Q: The target is frataxin from Bacillus subtilis, with this sequence: MDVFSEYLAGIADPFHRERTEEVLTWIKNKYPNLHTEIKWNQPMFTDHGTFIIGFSVSKKHLAVAPEKVTIAHVEDDIVKAGYDYTEQLIRIPWNGPVDYTLLEKMIEFNILDKADCSTFWRK

The starting binder is this nanobody: EVQLVESGGGLVQPGGSLTLSCAASGFPVSALVMAWYRQAPGKKRELVAYISVDGVILYMKSVKGRFTISRDNAKNSVYLQMNSLRAEDTAVYYCAARDLEEGSLYWGQGTLVTVSS

The two are predicted to dock like this:
Amino acid sequence: MDVFSEYLAGIADPFHRERTEEVLTWIKNKYPNLHTEIKWNQPMFTDHGTFIIGFSVSKKHLAVAPEKVTIAHVEDDIVKAGYDYTEQLIRIPWNGPVDYTLLEKMIEFNILDKADCSTFWRK
Amino acid sequence: EVQLVESGGGLVQPGGSLTLSCAASGFPVSALVMAWYRQAPGKKRELVAYISVDGVILYMKSVKGRFTISRDNAKNSVYLQMNSLRAEDTAVYYCAARDLEEGSLYWGQGTLVTVSS
Repeated sequence: MDVFSEYLAGIADPFHRERTEEVLTWIKNKYPNLHTEIKWNQPMFTDHGTFIIGFSVSKKHLAVAPEKVTIAHVEDDIVKAGYDYTEQLIRIPWNGPVDYTLLEKMIEFNILDKADCSTFWRK
Repeated sequence: EVQLVESGGGLVQPGGSLTLSCAASGFPVSALVMAWYRQAPGKKRELVAYISVDGVILYMKSVKGRFTISRDNAKNSVYLQMNSLRAEDTAVYYCAARDLEEGSLYWGQGTLVTVSS
């Protein structure tokens, strides 16, 4: 039924699985019009065929992929949250809080900034 | 169903200020993500600022510190206070609304802002 169910079942650590499910469910509930899918073995949300936000799990953190442009726009918010990040990923430690205000900013920024985007990625 | 009407555009000198208004009808602005976009001649329409349903605000880097978005639920309106205007701010400014449950995106017809000495 849920496209993420098989992905979540594959996460061996129960705390990582629970945290990942909590985040994905929060997004589904707050943005019910976003399409959910698995690409490259990663859970993703899209809007009218364009990528909005994606996730992957690692040993130490939940990685968030919102695209490079978006990281640049919310860099101050990432720093305030205390997260490590690269140009393309934000790393949410498993044993720290999830900053849902930051997630909201990134998701809504992409929904709005990519309103006229007709490709999966920004060009 | 949702209708958006912008006003407040005009000609202003560099360093000047303008307030844009967006009057909404057909749906409460408190339930929508409200945004301002702009389109300069020959360029793609770009996001300027938005205010979420929860009141979270984001500004594009080019306008941060100079522009302020606000929402007045009682008047069902959204505003963009533009200060320290520059020639690069010259554009048609559009009010937009996104219904996150339905997924619809609504546009106003735009108001012209010209920053010129």

Where does it sit?

A: It covers a helical stretch of the target around F109, I111 and L112, and the region from K30 to N33. Numbering is sequential along each chain, with no antibody scheme. The binder's framework L47 and CDR2 Y50 lie against target F109 and L112. Around them, binder R45, D54 and R98 form salt bridges with target D116, K30 and D47, respectively. All structures and outcomes here are computed, reflecting predicted interface quality without experimental support.

Q: How does the first trial, R98V in CDR3, turn out?

A: Predicted affinity holds about level, so the starting design remains the parent, the design each change is made on and compared with. Arginine pairs with target D47 and rests against I111, whereas valine only grazes I111 and L112. The backbones of binder L100 and E101 gain hydrogen bonds to target N33, which may offset the lost salt bridge.

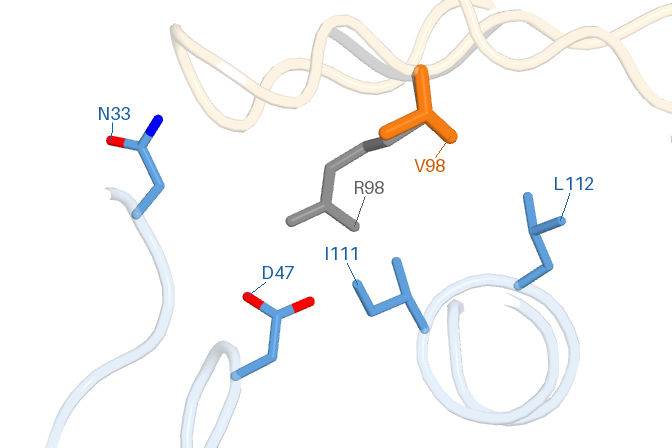
R98V is shown with the old side chain in gray, the new one in orange, and target N33, D47, I111 and L112 in blue. Throughout, dashed lines are the polar contacts of just the one model drawn; the text follows the consensus of the predictions, so the two can differ.

Q: What about A35Y in CDR1?

A: Computed binding goes down sharply. Alanine sits against target L112, and with tyrosine the binder has no reliable placement, so there are no new contacts to read. A likely reason is that an aromatic ring cannot fit where a methyl group does.

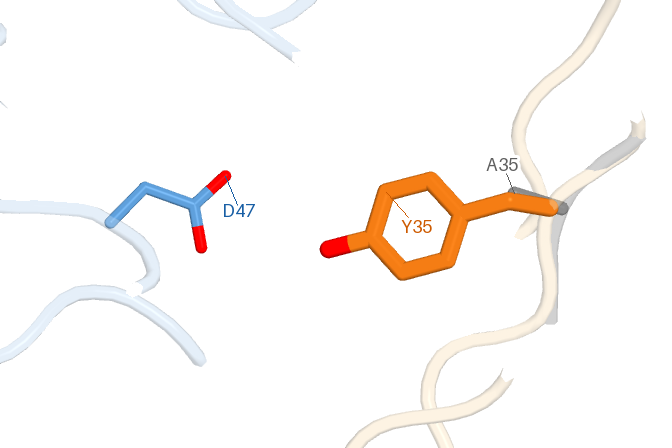
A35Y is shown with target D47, the old binder laid onto the new pose.

Q: And S52R in CDR2?

A: Predicted affinity falls steeply. Serine makes a hydrogen bond to target E104, while the arginine variant cannot be positioned with confidence. Arginine could in principle pair with a glutamate, but it is probably too long for this spot.

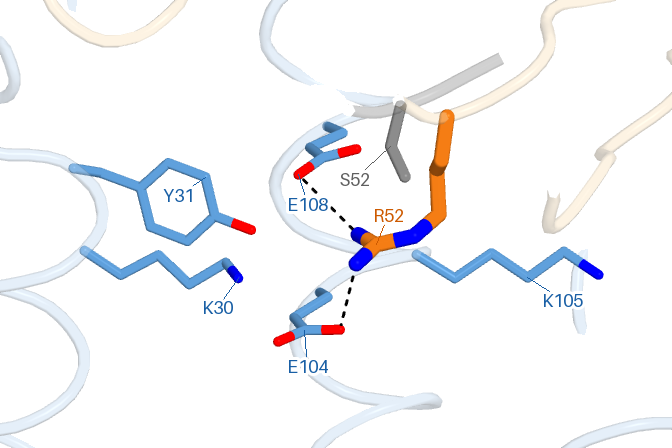
S52R is shown with target K30, Y31, E104, K105 and E108.

Q: What does the charge reversal E102R do in CDR3?

A: It is computed to be unfavorable. Either side chain only brushes target N33, so the local contacts do not explain it. Binder L100 gains contact with target E108 and I111, but binder A35 and Y37 lose their packing against target L112, and binder V56 loses target E104. Those losses may outweigh the gains.

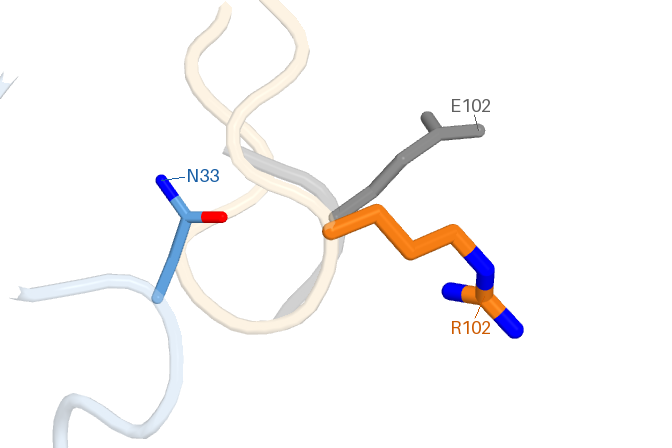
E102R is shown with target N33.

Q: How does A35M+Y50N+E101R fare, with a change in each CDR?

A: Computed binding goes far down, and no dependable pose emerges. In the parent, A35 touches target L112, and E101 skims target P32 and N33. Binder Y50 lies across target E108, F109 and L112 and hydrogen-bonds to the backbone of K105 and F109. Losing that ring or crowding position 35 could each be costly, but this trial cannot separate the three changes.

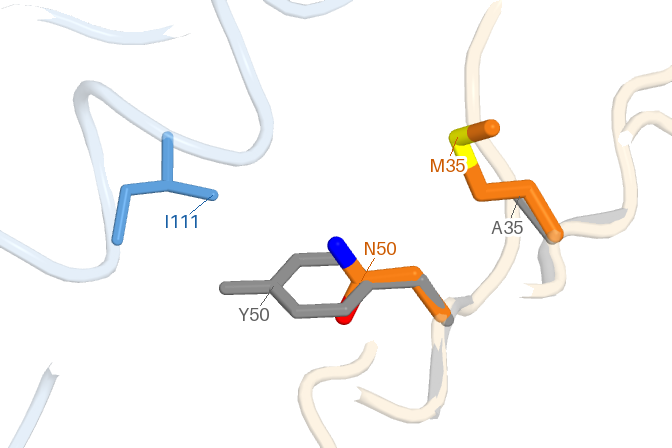
Y50N and A35M are shown with target I111, the old binder laid onto the new pose.

Q: What happens with E101I in CDR3?

A: Predicted affinity rises, and this design becomes the parent. Glutamate hardly reaches target P32 and N33, whereas isoleucine settles against P32. An uncharged side chain plausibly suits the nonpolar proline ring better. The gain comes even though binder A35 loses contact with target L112.

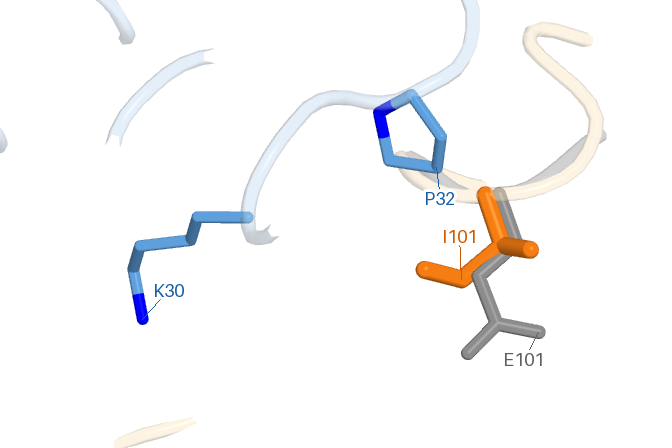
E101I is shown with target K30 and P32.

Q: And next door, L100N?

A: It is computed to be slightly favorable and is carried forward. Leucine lies against target Y31 and E108; asparagine keeps the Y31 contact and hydrogen-bonds to E108. An amide is probably a better partner for that carboxylate. Packing also shifts elsewhere, with binder A35 regaining target L112 as binder V33 loses it.

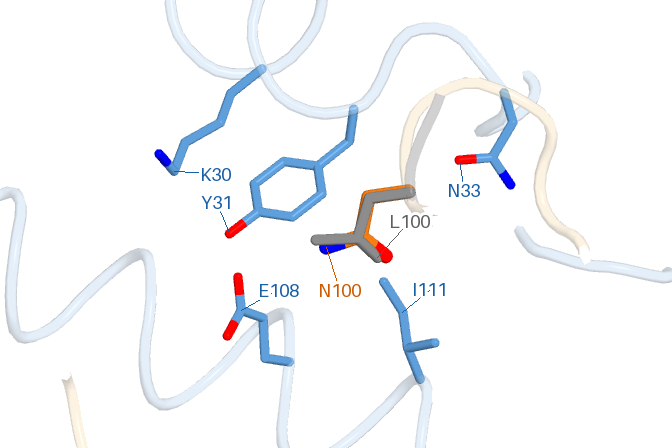
L100N is shown with target K30, Y31, N33, E108 and I111.

Q: What does E102R do on this parent?

A: Computed binding is essentially unchanged, and the change is not kept. Both residues again only graze target N33, but this time no other contacts shift. Its earlier cost therefore seems to depend on the surrounding loop sequence.

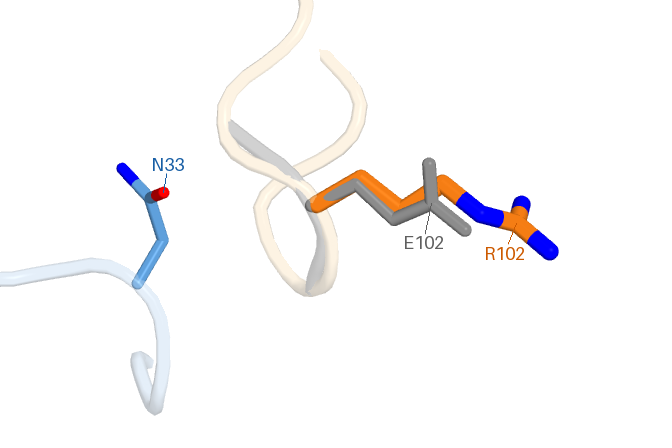
E102R is shown beside target N33.

Q: How about I101N, a polar side chain in the same loop?

A: Predicted affinity stays about the same, and the parent keeps isoleucine. Asparagine also rests on target P32, while binder V33 and S52 pick up contacts on the target helix. This suggests that the benefit of E101I comes from removing glutamate or reaching P32, more than from hydrophobicity itself.

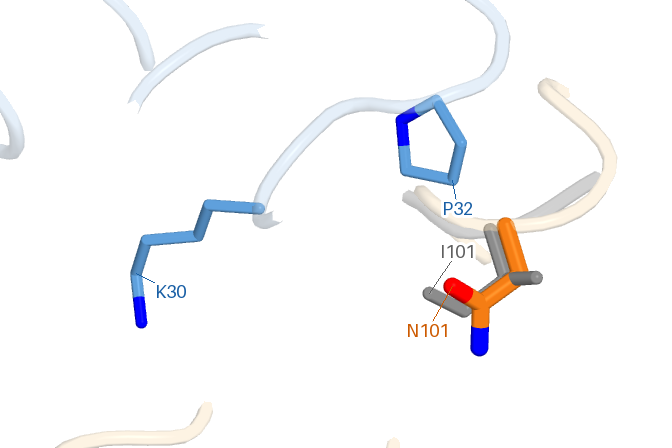
I101N is shown with target K30 and P32.

Q: What comes of V56I in CDR2?

A: Computed binding goes up, giving a new parent. Both side chains contact target T101, E104 and K105, and binder V33 gains contact with target E108. The extra carbon may fit more snugly against the aliphatic parts of those helix residues, though the unchanged partners leave the reason uncertain.

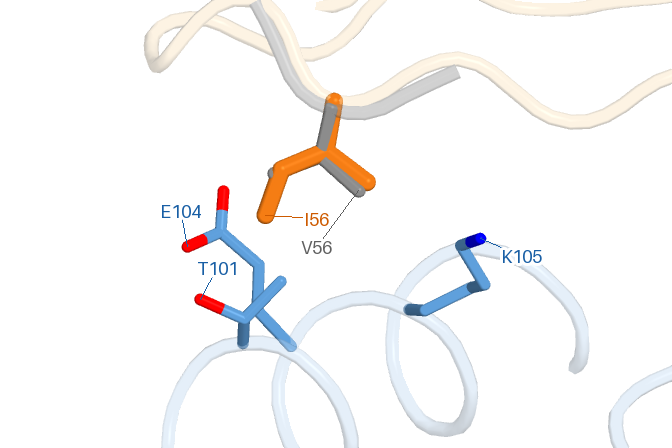
V56I is shown with target T101, E104 and K105.

Q: And the same substitution in CDR1, V33I?

A: It is computed to be neutral, so the parent stands. Valine touches target E108, and isoleucine reaches L112 as well. Binder Y50 and R98 gain hydrogen bonds while binder S52 and K61 lose theirs, so the effects may cancel.

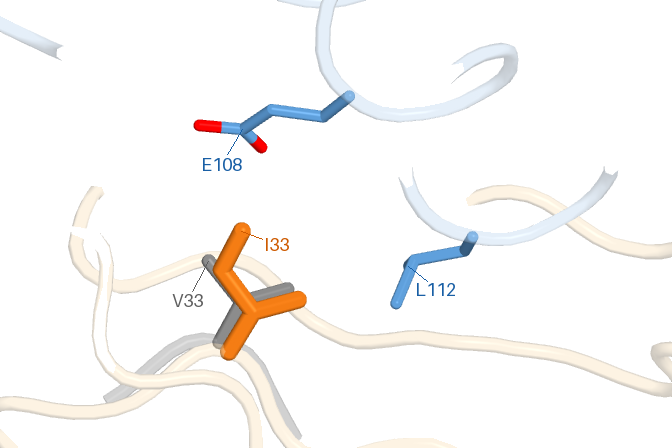
V33I is shown with target E108 and L112.

Q: Back in CDR3, what does R98L do?

A: There is little movement in predicted affinity, and arginine stays. Leucine gives up the salt bridge to target D47 but keeps I111 and adds L112. Other contacts appear, including a salt bridge from binder K64 to target D76. Together with R98V, this suggests that the D47 pairing is replaceable.

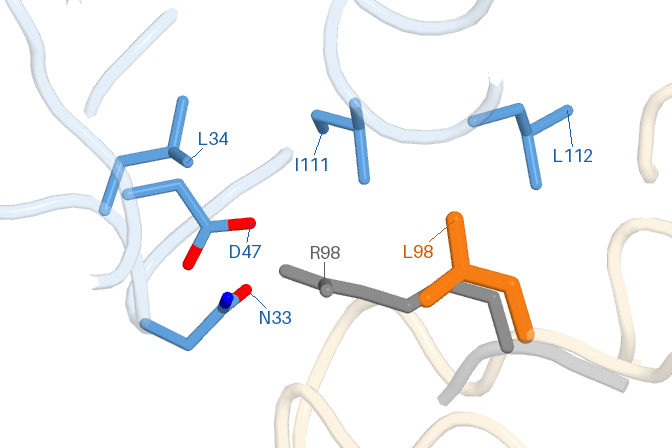
R98L is shown with target N33, L34, D47, I111 and L112.

Q: What about L32F+V33I+L105F, spanning CDR1 and CDR3?

A: Predicted affinity rises slightly, and all three changes enter the parent. Binder position 32 has no stable target contact before or after, and I33 again adds target L112. Binder L105 only skims target A115, whereas phenylalanine lies against I111, L112 and A115, a nonpolar patch suited to a broad ring. Some contacts disappear, including the hydrogen bond from binder S52 to target E104. Since V33I alone is neutral, L105F is a plausible contributor, but no trial isolates it.

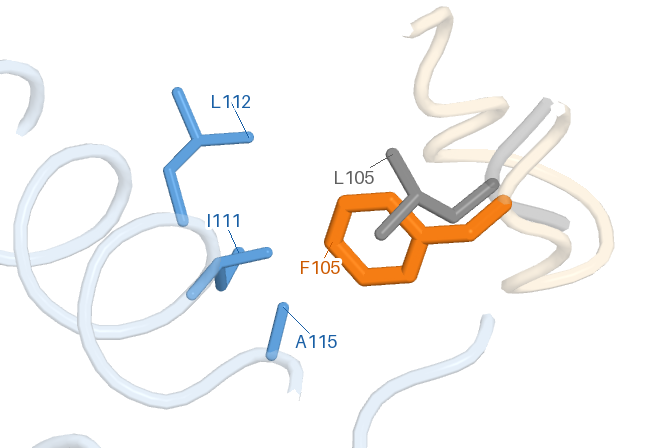
L105F is shown with target I111, L112 and A115.

Q: How does D54Q in CDR2 do?

A: Computed binding goes down, so aspartate stays. It forms a salt bridge with target K30 while sitting near the like-charged E104. Glutamine removes that repulsion but also the bridge, and makes only glancing contact with target K30, E104 and E108. Binder R98 also loses its hydrogen bond to target N33. The bridge appears to be worth more than the repulsion costs.

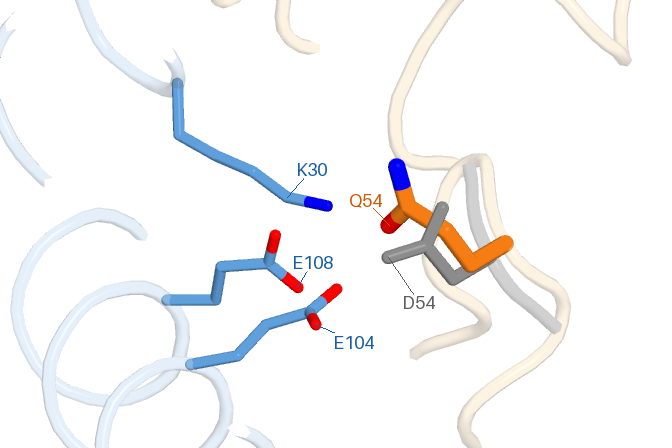
D54Q is shown with target K30, E104 and E108.

Q: And I101L in CDR3?

A: Predicted affinity is about even, and the parent is retained. Leucine meets target P32 as isoleucine does, so the exact shape seems to matter little here.

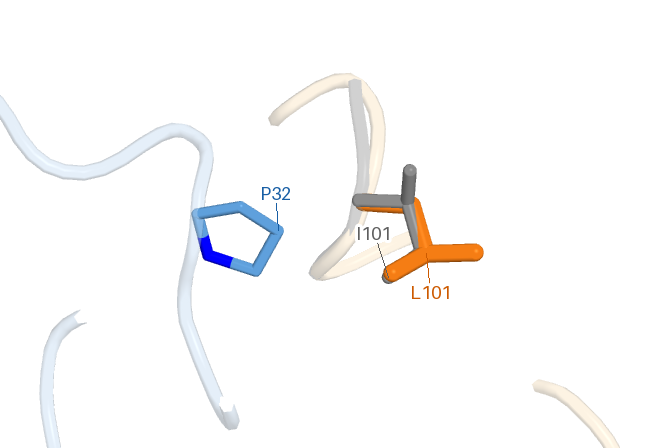
I101L is shown with target P32.

Q: Which design is best overall?

A: The one carrying L32F+V33I+V56I+L100N+E101I+L105F. Its predicted binding is far better than that of the start, and its interface is modelled with confidence. Its sequence is: EVQLVESGGGLVQPGGSLTLSCAASGFPVSAFIMAWYRQAPGKKRELVAYISVDGIILYMKSVKGRFTISRDNAKNSVYLQMNSLRAEDTAVYYCAARDNIEGSFYWGQGTLVTVSS

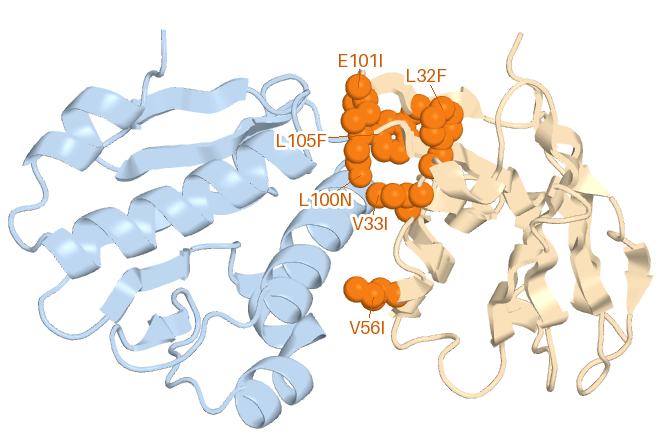
The whole final complex is shown with the target in pale blue, the binder in pale orange, and the side chains that differ from the start as orange spheres.

Q: What does this target want from a binder?

A: The predictions favor nonpolar and aromatic cover over target F109, I111 and L112, supplied by binder I33, L47, Y50, L58, M60 and F105. Binder Y37 hydrogen-bonds to the target's L112 backbone, and binder R45 pairs with target D116. Most of these positions are never varied alone, so their importance is inferred from contacts.

Around that core, the predictions favor isoleucine at binder position 56, aspartate at 54 facing target K30 and, slightly, asparagine at 100 beside target Y31, although its hydrogen bond to target E108 is absent from the final model. Binder position 101 does well with an uncharged side chain against target P32, and 98 tolerates arginine, valine or leucine.

The predictions disfavor bulky replacements such as tyrosine at binder position 35 or arginine at 52, and trading D54 for glutamine. Arginine at 102 offers no computed benefit. Y50 is safest kept, though its only replacement comes alongside other changes.